# Design review: a minibinder for a pyridoxamine 5'-phosphate oxidase-related FMN-binding protein

Target sequence: MSTTAFRGAWTEAEVDAFLREVTIPVRLATRRPDGSPWLVTLWYRYRDGAFECATGANADVVRFLRGDPEVAFDVSTNRPPYRGVRGNGTASLSPDRGKATLRDLIERYLDGTDSPLAERLLDDDREEVRIRVEPAVIHSWDYTERMSAPRSDERGDGEGGSGAGDDGSGPGDGGDANDEAG

Starting binder: SDLDEVFDAMLEALEKLDKDNSKSFADAYDKLMSFKDFARNNEDDPELREEFLEYARKFLEKVVKEYEKS

Predicted structure:
């Protein structure tokens, strides 16, 4: 049972489906020890209402999260149609025992574990840390219909789309969490 | 950095192919961006960076071959 607040275009189930469907990495905003923001991009799996990532134990992001576990995140398309999720939450760290999280990420983002890349990632001399991000708020947007919809005046200058109606859900404008609860 | 330049060249090559084909390359862009970003996260491991570059190069070759078959 998730305690996450879902705002914007999608229900919890639709967010879950999106995050399982796409192989876009999560962008994670963190704090450096001096308080300045830092952005890192990580592979993730979305499981039990949380993002789970893996990275080397010596990565800077692990050190940053030990100092300050509050994060923001984004998973969104880089090309039209624009859709995605963003939000904030709390990270926790644990050893990635047996590299189980990393192995799942390799299956999700690579073509299996046989490549030299996968072998290097799974090398025993690399110690892996699991990062679990539990969202407090997830805000979603989906401009698929707006980007493909015909003009609302129906005059038919031809945009090439066979659109459906617009749905009025606005994206947040970047990091904004509010205006209507999300 | 030299890593950024190599990945940017791959993305530019994909963009030129995509100019006449509006749909089939979106996933390829996302994958190449992912490889670039993950390689950046591990910049202190030269062997891993080389493996990301080689993986990305092979992936792009597959995309080009599929385009040429169409």
């Amino acid at each position: 049972m998730s305690t996450t607040a879902f705002r914007g275009a999608w229900t919890e189930a639709e967010v879950d489906a999106f995050l399982r469907e796409v192989t876009i990495p999560v962008r994670l905003a963190t704090r450096r020890p001096d308080g300045s923001p830092w952005l890192v991009t990580l592979w993730y799996r979305y499981r039990d209402g949380a993002f789970e990532c893996a990275t080397g134990a010596n990565a800077d992001v692990v050190r940053f999260l030990r100092g300050d576990p509050e994060v923001a995140f984004d998973v969104s398309t880089n090309r039209p149609p624009y859709r995605g999720v963003r939000g904030n939450g709390t990270a926790s760290l644990s050893p990635d025992r047996g590299k189980a999280t990393l192995r799942d990420l390799i299956e999700r983002y690579l073509d299996g574990t046989d490549s030299p890349l996968a072998e290097r990632l799974l090398d025993d001399d690399r110690e892996e840390v699991r990062i679990r991000v539990e969202p407090a708020v997830i805000h979603s947007w989906d401009y698929t219909e707006r980007m493909s919809a015909p003009r609302s005046d129906e005059r038919g200058d031809g945009e090439g789309g066979s659109g459906a109606g617009d749905d009025g859900s606005g994206p947040g404008d970047g990091g904004d969490a509010n205006d209507e609860a999300g | 950095s030299d890593l950024d330049e190599v990945f940017d060249a791959m993305l530019e090559a994909l963009e030129k192919l995509d100019k006449d084909n509006s749909k089939s390359f979106a996933d390829a862009y996302d994958k190449l961006m992912s490889f670039k970003d993950f390689a950046r996260n591990n910049e202190d491991d030269p062997e891993l960076r080389e493996e990301f570059l080689e993986y990305a190069r092979k992936f792009l070759e597959k995309v080009v071959k599929e385009y040429e078959k169409s």

All structures and binding effects described here were computed, and none was measured.

## The surface around target W43

The first design combined D to S at position 37 with F to Y at position 52, and left predicted binding about where it was. S37 still lay against target T41, and Y52 against target W43 and L117, so both replacements kept their partners. The starting binder remained the template.

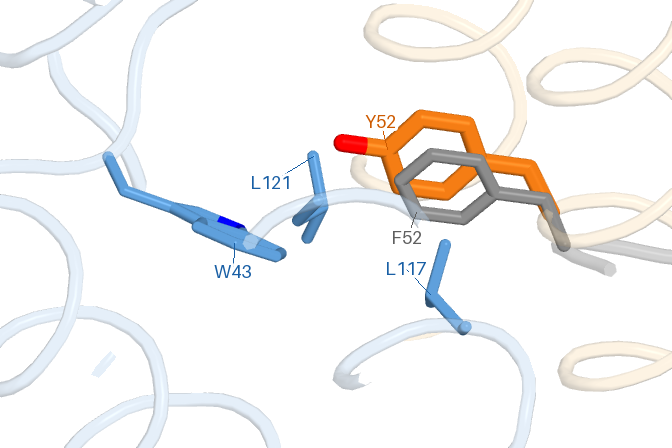
F to Y at position 52 beside target W43, L117 and L121, with the old side chain gray, the new one orange and target residues blue. Dashes in these pictures mark polar contacts in a single prediction; the text counts only contacts that most of the models share.

## The start of helix 2

For S to K at position 24, the computed verdict was an equivalent binder. Neither side chain made steady contact with the target. A salt bridge from binder K62 to target D111 disappeared at no evident cost, and the edit was not kept.

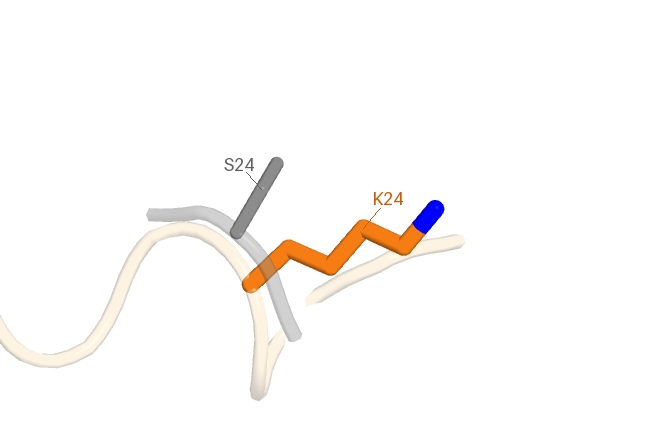
S to K at position 24, with no target residue near enough to draw.

## Helix 3 and the neighboring helix 2 face

E to Y at position 47, with Y to N at position 55, was predicted to leave the binder less able to bind. E47 had formed a salt bridge with target R120, while Y55 had rested on target L110, S115 and L117 and hydrogen-bonded to D111. The variant could not be placed with confidence, so its contacts were unknown, and either edit could have been responsible.

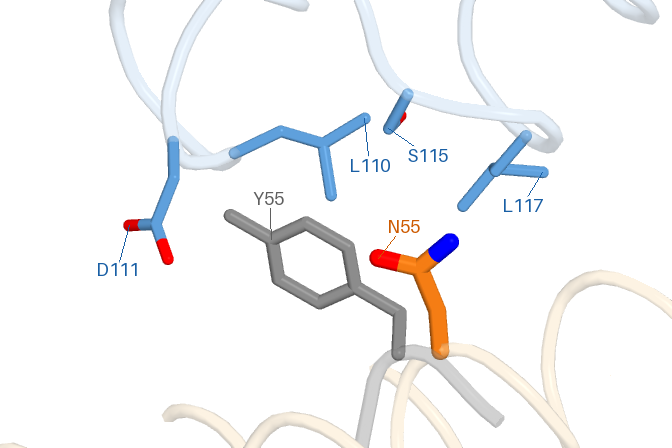
Y to N at position 55, with target L110, D111, S115 and L117.

The binder with D to E at position 18 and F to L at position 38 was predicted to outbind the template by a wide margin, and replaced it. The longer E18 kept the salt bridge to target R79. The smaller L38 stayed on target W43, without the old contact to L121 in this model. Binder N21, K23 and F25 gained contacts with the target's P80 backbone, E21 and R79, respectively. The binder may have seated better, but neither edit was tested alone.

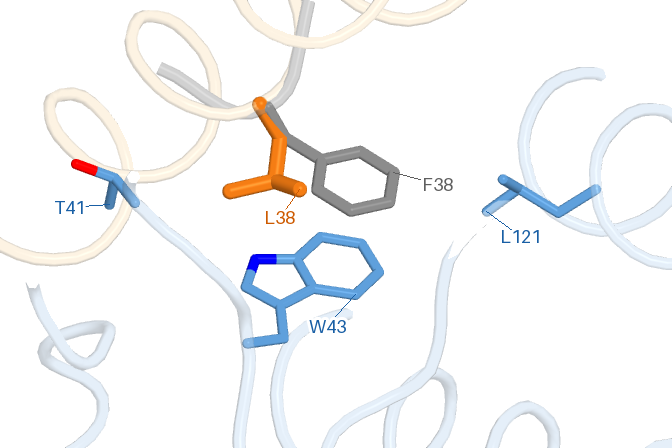
F to L at position 38, with target T41, W43 and L121.

When S to A at position 34 and Y to F at position 55 were introduced, the modelled complex was far weaker. A34 still touched target P25. F55 kept the tyrosine's packing but could not hydrogen-bond to the target's D111 backbone. Binder Y29 also left target N78 and R79, and binder D45 lost its bridge to R126. Both edits removed a hydroxyl, and either loss might have mattered.

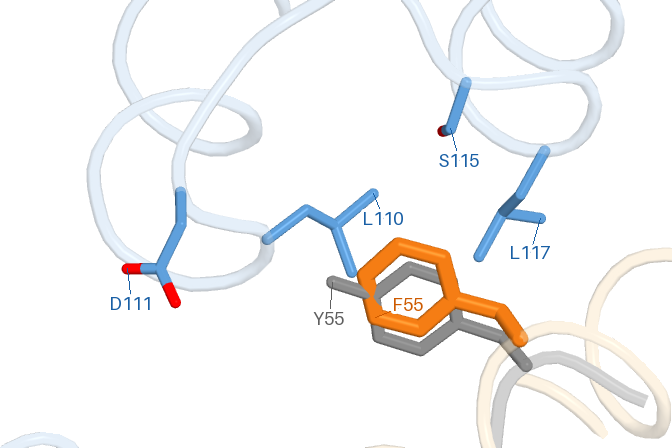
Y to F at position 55, with target L110, D111, S115 and L117.

For predicted binding, F to A at position 52 was beneficial, and this design became the template. Alanine gave up target W43 and kept L117. Meanwhile binder S34 gained a backbone hydrogen bond to W43 and contact with target Y109, and binder L38 reached L117. Removing the ring probably let helix 2 settle closer.

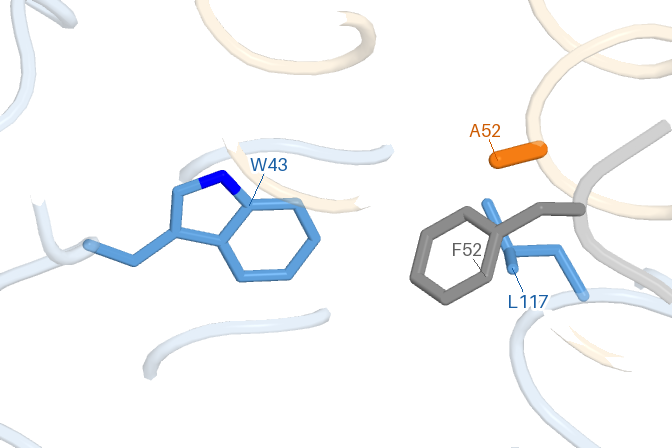
F to A at position 52, with target W43 and L117.

## The target's arginines and the L110 patch

Y to T at position 29, together with D to Q at position 45, greatly impaired predicted binding. Y29 had covered target N78 and R79, whereas the short threonine only grazed R79. Neutral Q45 exchanged salt bridges with target R120 and R126 for a hydrogen bond to R126. With two separate sites changed, the loss could not be assigned to one.

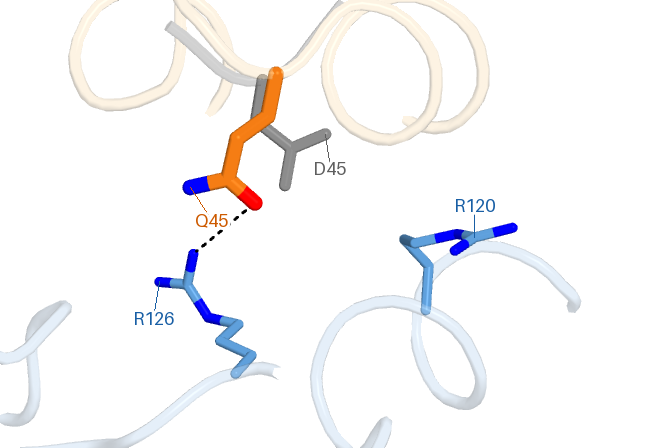
D to Q at position 45, with target R120 and R126.

For Y to V at position 55, the computed verdict was a much poorer binder. Valine reached only target L117, where the ring had also spanned L110 and S115. Binder K23, F25 and K31 lost contacts too, and new ones to target W43 did not compensate. This single edit suggested that the patch needed a long, broad side chain.

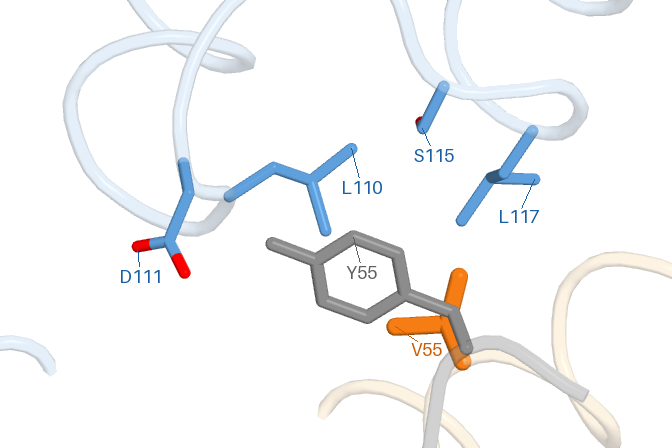
Y to V at position 55, with target L110, D111, S115 and L117.

## Along target N78 and R79

F to L at position 25 was expected to leave the binder about as able to bind, and was not kept. Leucine lost the ring's contact with target R79, and binder Y29 came away from N78 and R79. That packing appeared dispensable here.

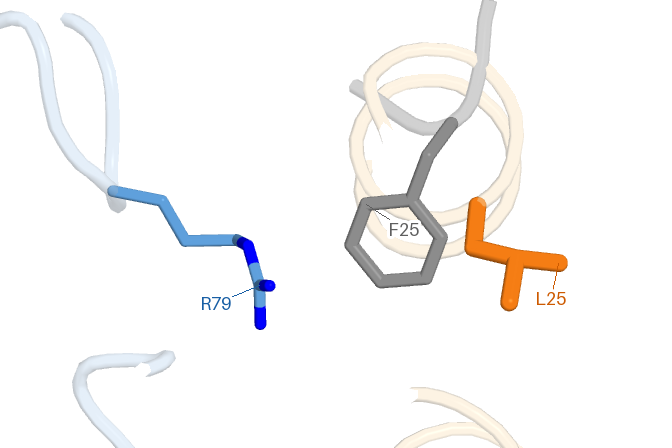
F to L at position 25, with target R79.

The binder with M to L at position 33 roughly matched the template in predicted binding. Leucine sat against target N78, which methionine had only brushed. The closer contact with this polar residue brought no clear gain, and the template stayed.

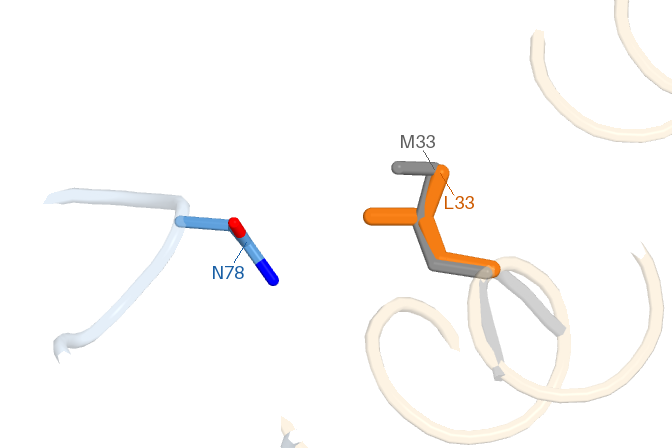
M to L at position 33, with target N78.

## Charged and polar contacts

With K to Q at position 23 and D to A at position 45, the modelled complex was weaker. Q23 lost the salt bridge to target E21 and only skimmed R83. A45 lost the bridges to target R120 and R126. Both designs that neutralized position 45 fared worse, which suggested a role for its charge, though each carried a second edit.

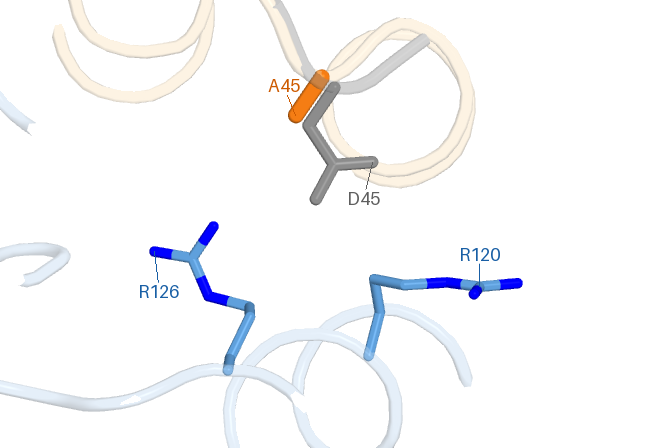
D to A at position 45, with target R120 and R126.

Y to F at position 29, paired with D to N at position 30, was harmful to predicted binding. F29 lost target N78 and scarcely reached R79. N30 stayed on target I24 but no longer hydrogen-bonded to N78, and the binder shifted. These modest polar changes may together have loosened its hold on that loop.

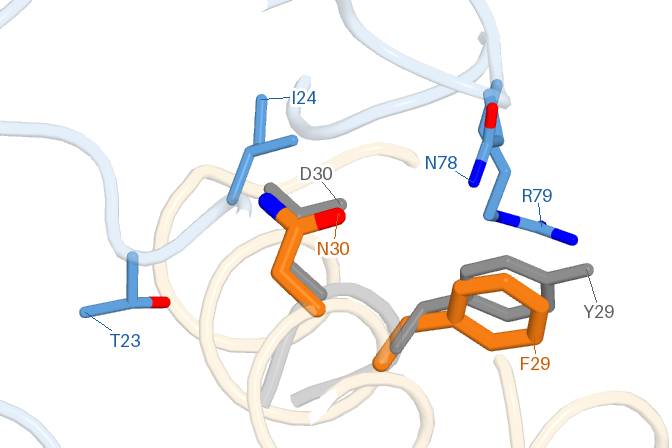
Y to F at position 29 and D to N at position 30, with target T23, I24, N78 and R79.

## The hydrophobic center

L to Y at position 38 sharply impaired predicted binding. In this template leucine touched target W43, L117 and L121. Tyrosine lost L117, and binder N42 lost its hydrogen bond to target R126. A rigid, polar-tipped ring probably fitted this nonpolar site poorly.

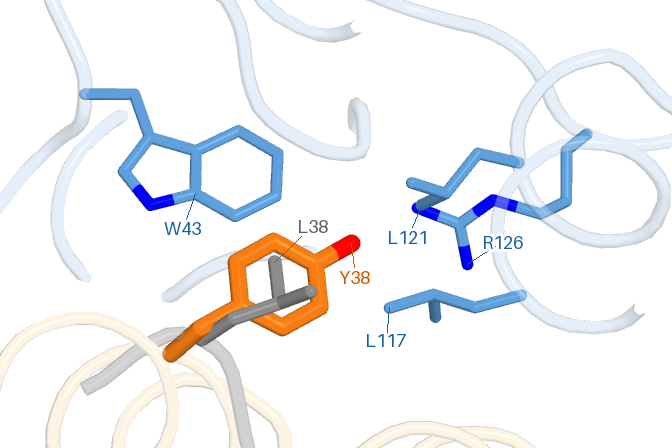
L to Y at position 38, with target W43, L117, L121 and R126.

For F to S at position 35, the computed verdict was a far poorer binder. The ring had lain on target L110, while serine made no lasting contact. The binder shifted, and its K23, F25 and D30 lost contacts, suggesting that F35 had helped hold the whole helix in place.

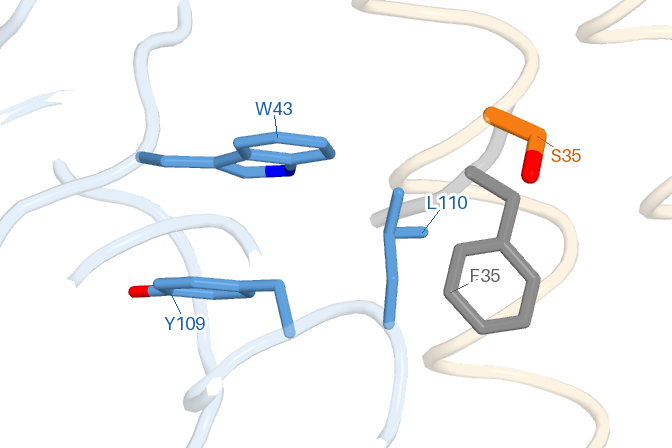
F to S at position 35, with target W43, Y109 and L110.

A to Y at position 52 was predicted to leave the binder less able to bind. The ring regained target W43, but the contacts that binder S34 and L38 had acquired with alanine here vanished. Tyrosine had looked comparable to phenylalanine in the first design, so bulk was the likely problem with both.

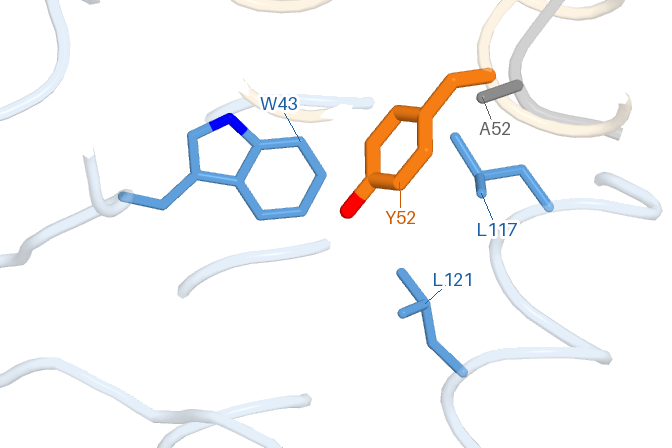
A to Y at position 52, with target W43, L117 and L121.

## Beside target R79 and P80

The binder with A to N at position 26 was predicted to outbind the template, and the edit was kept. Alanine had made no steady contact. Asparagine lay against target R79 and hydrogen-bonded to it and to the P80 backbone. Its amide, both donor and acceptor, apparently suited this loop.

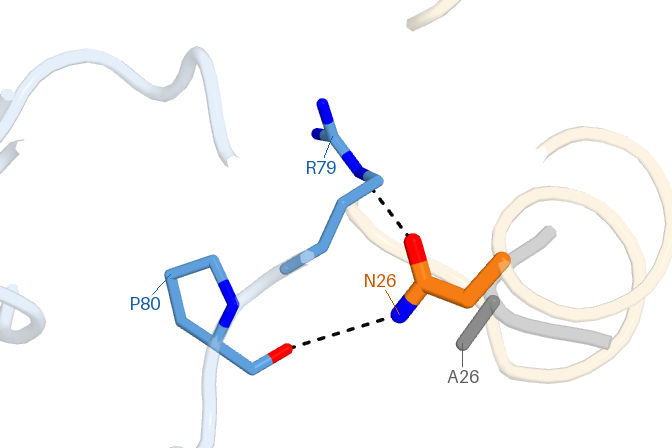
A to N at position 26, with target R79 and P80.

## The resulting interface

That design was the best overall, with a confidently modelled interface and far better predicted binding than the start. It carried D to E at position 18, A to N at position 26, F to L at position 38 and F to A at position 52.

Final binder: SDLDEVFDAMLEALEKLEKDNSKSFNDAYDKLMSFKDLARNNEDDPELREEALEYARKFLEKVVKEYEKS

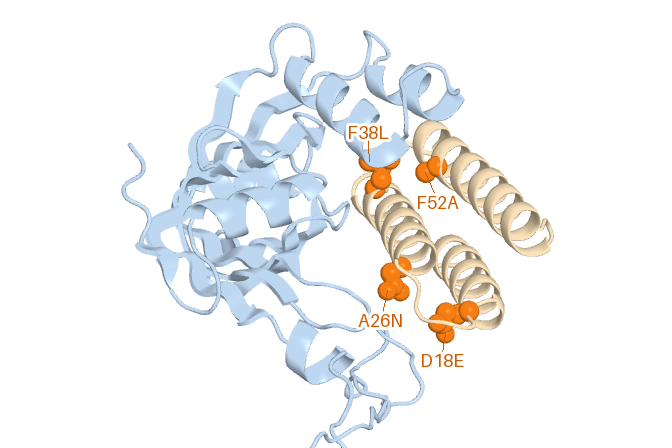
The final complex, with the target pale blue, the binder pale orange and side chains changed from the start as orange spheres.

The predictions favored large aromatic side chains at binder positions 35 and 55, over target L110 and the adjoining S115 and L117. Near target W43, L117 and L121 they favored less bulk: leucine at binder position 38 and alanine at 52. At the target's N78 to P80 loop they favored an amide at binder position 26.

Paired edits gave less certain support for keeping binder E18 by target R79, Y29 and D30 by N78, and the acids D45 and E47 by R120 and R126. Binder positions 24, 25 and 33 tolerated the substitutions tried. The predictions argued most clearly against small residues at binder positions 35 and 55, and against crowding the center with rings at 38 or 52.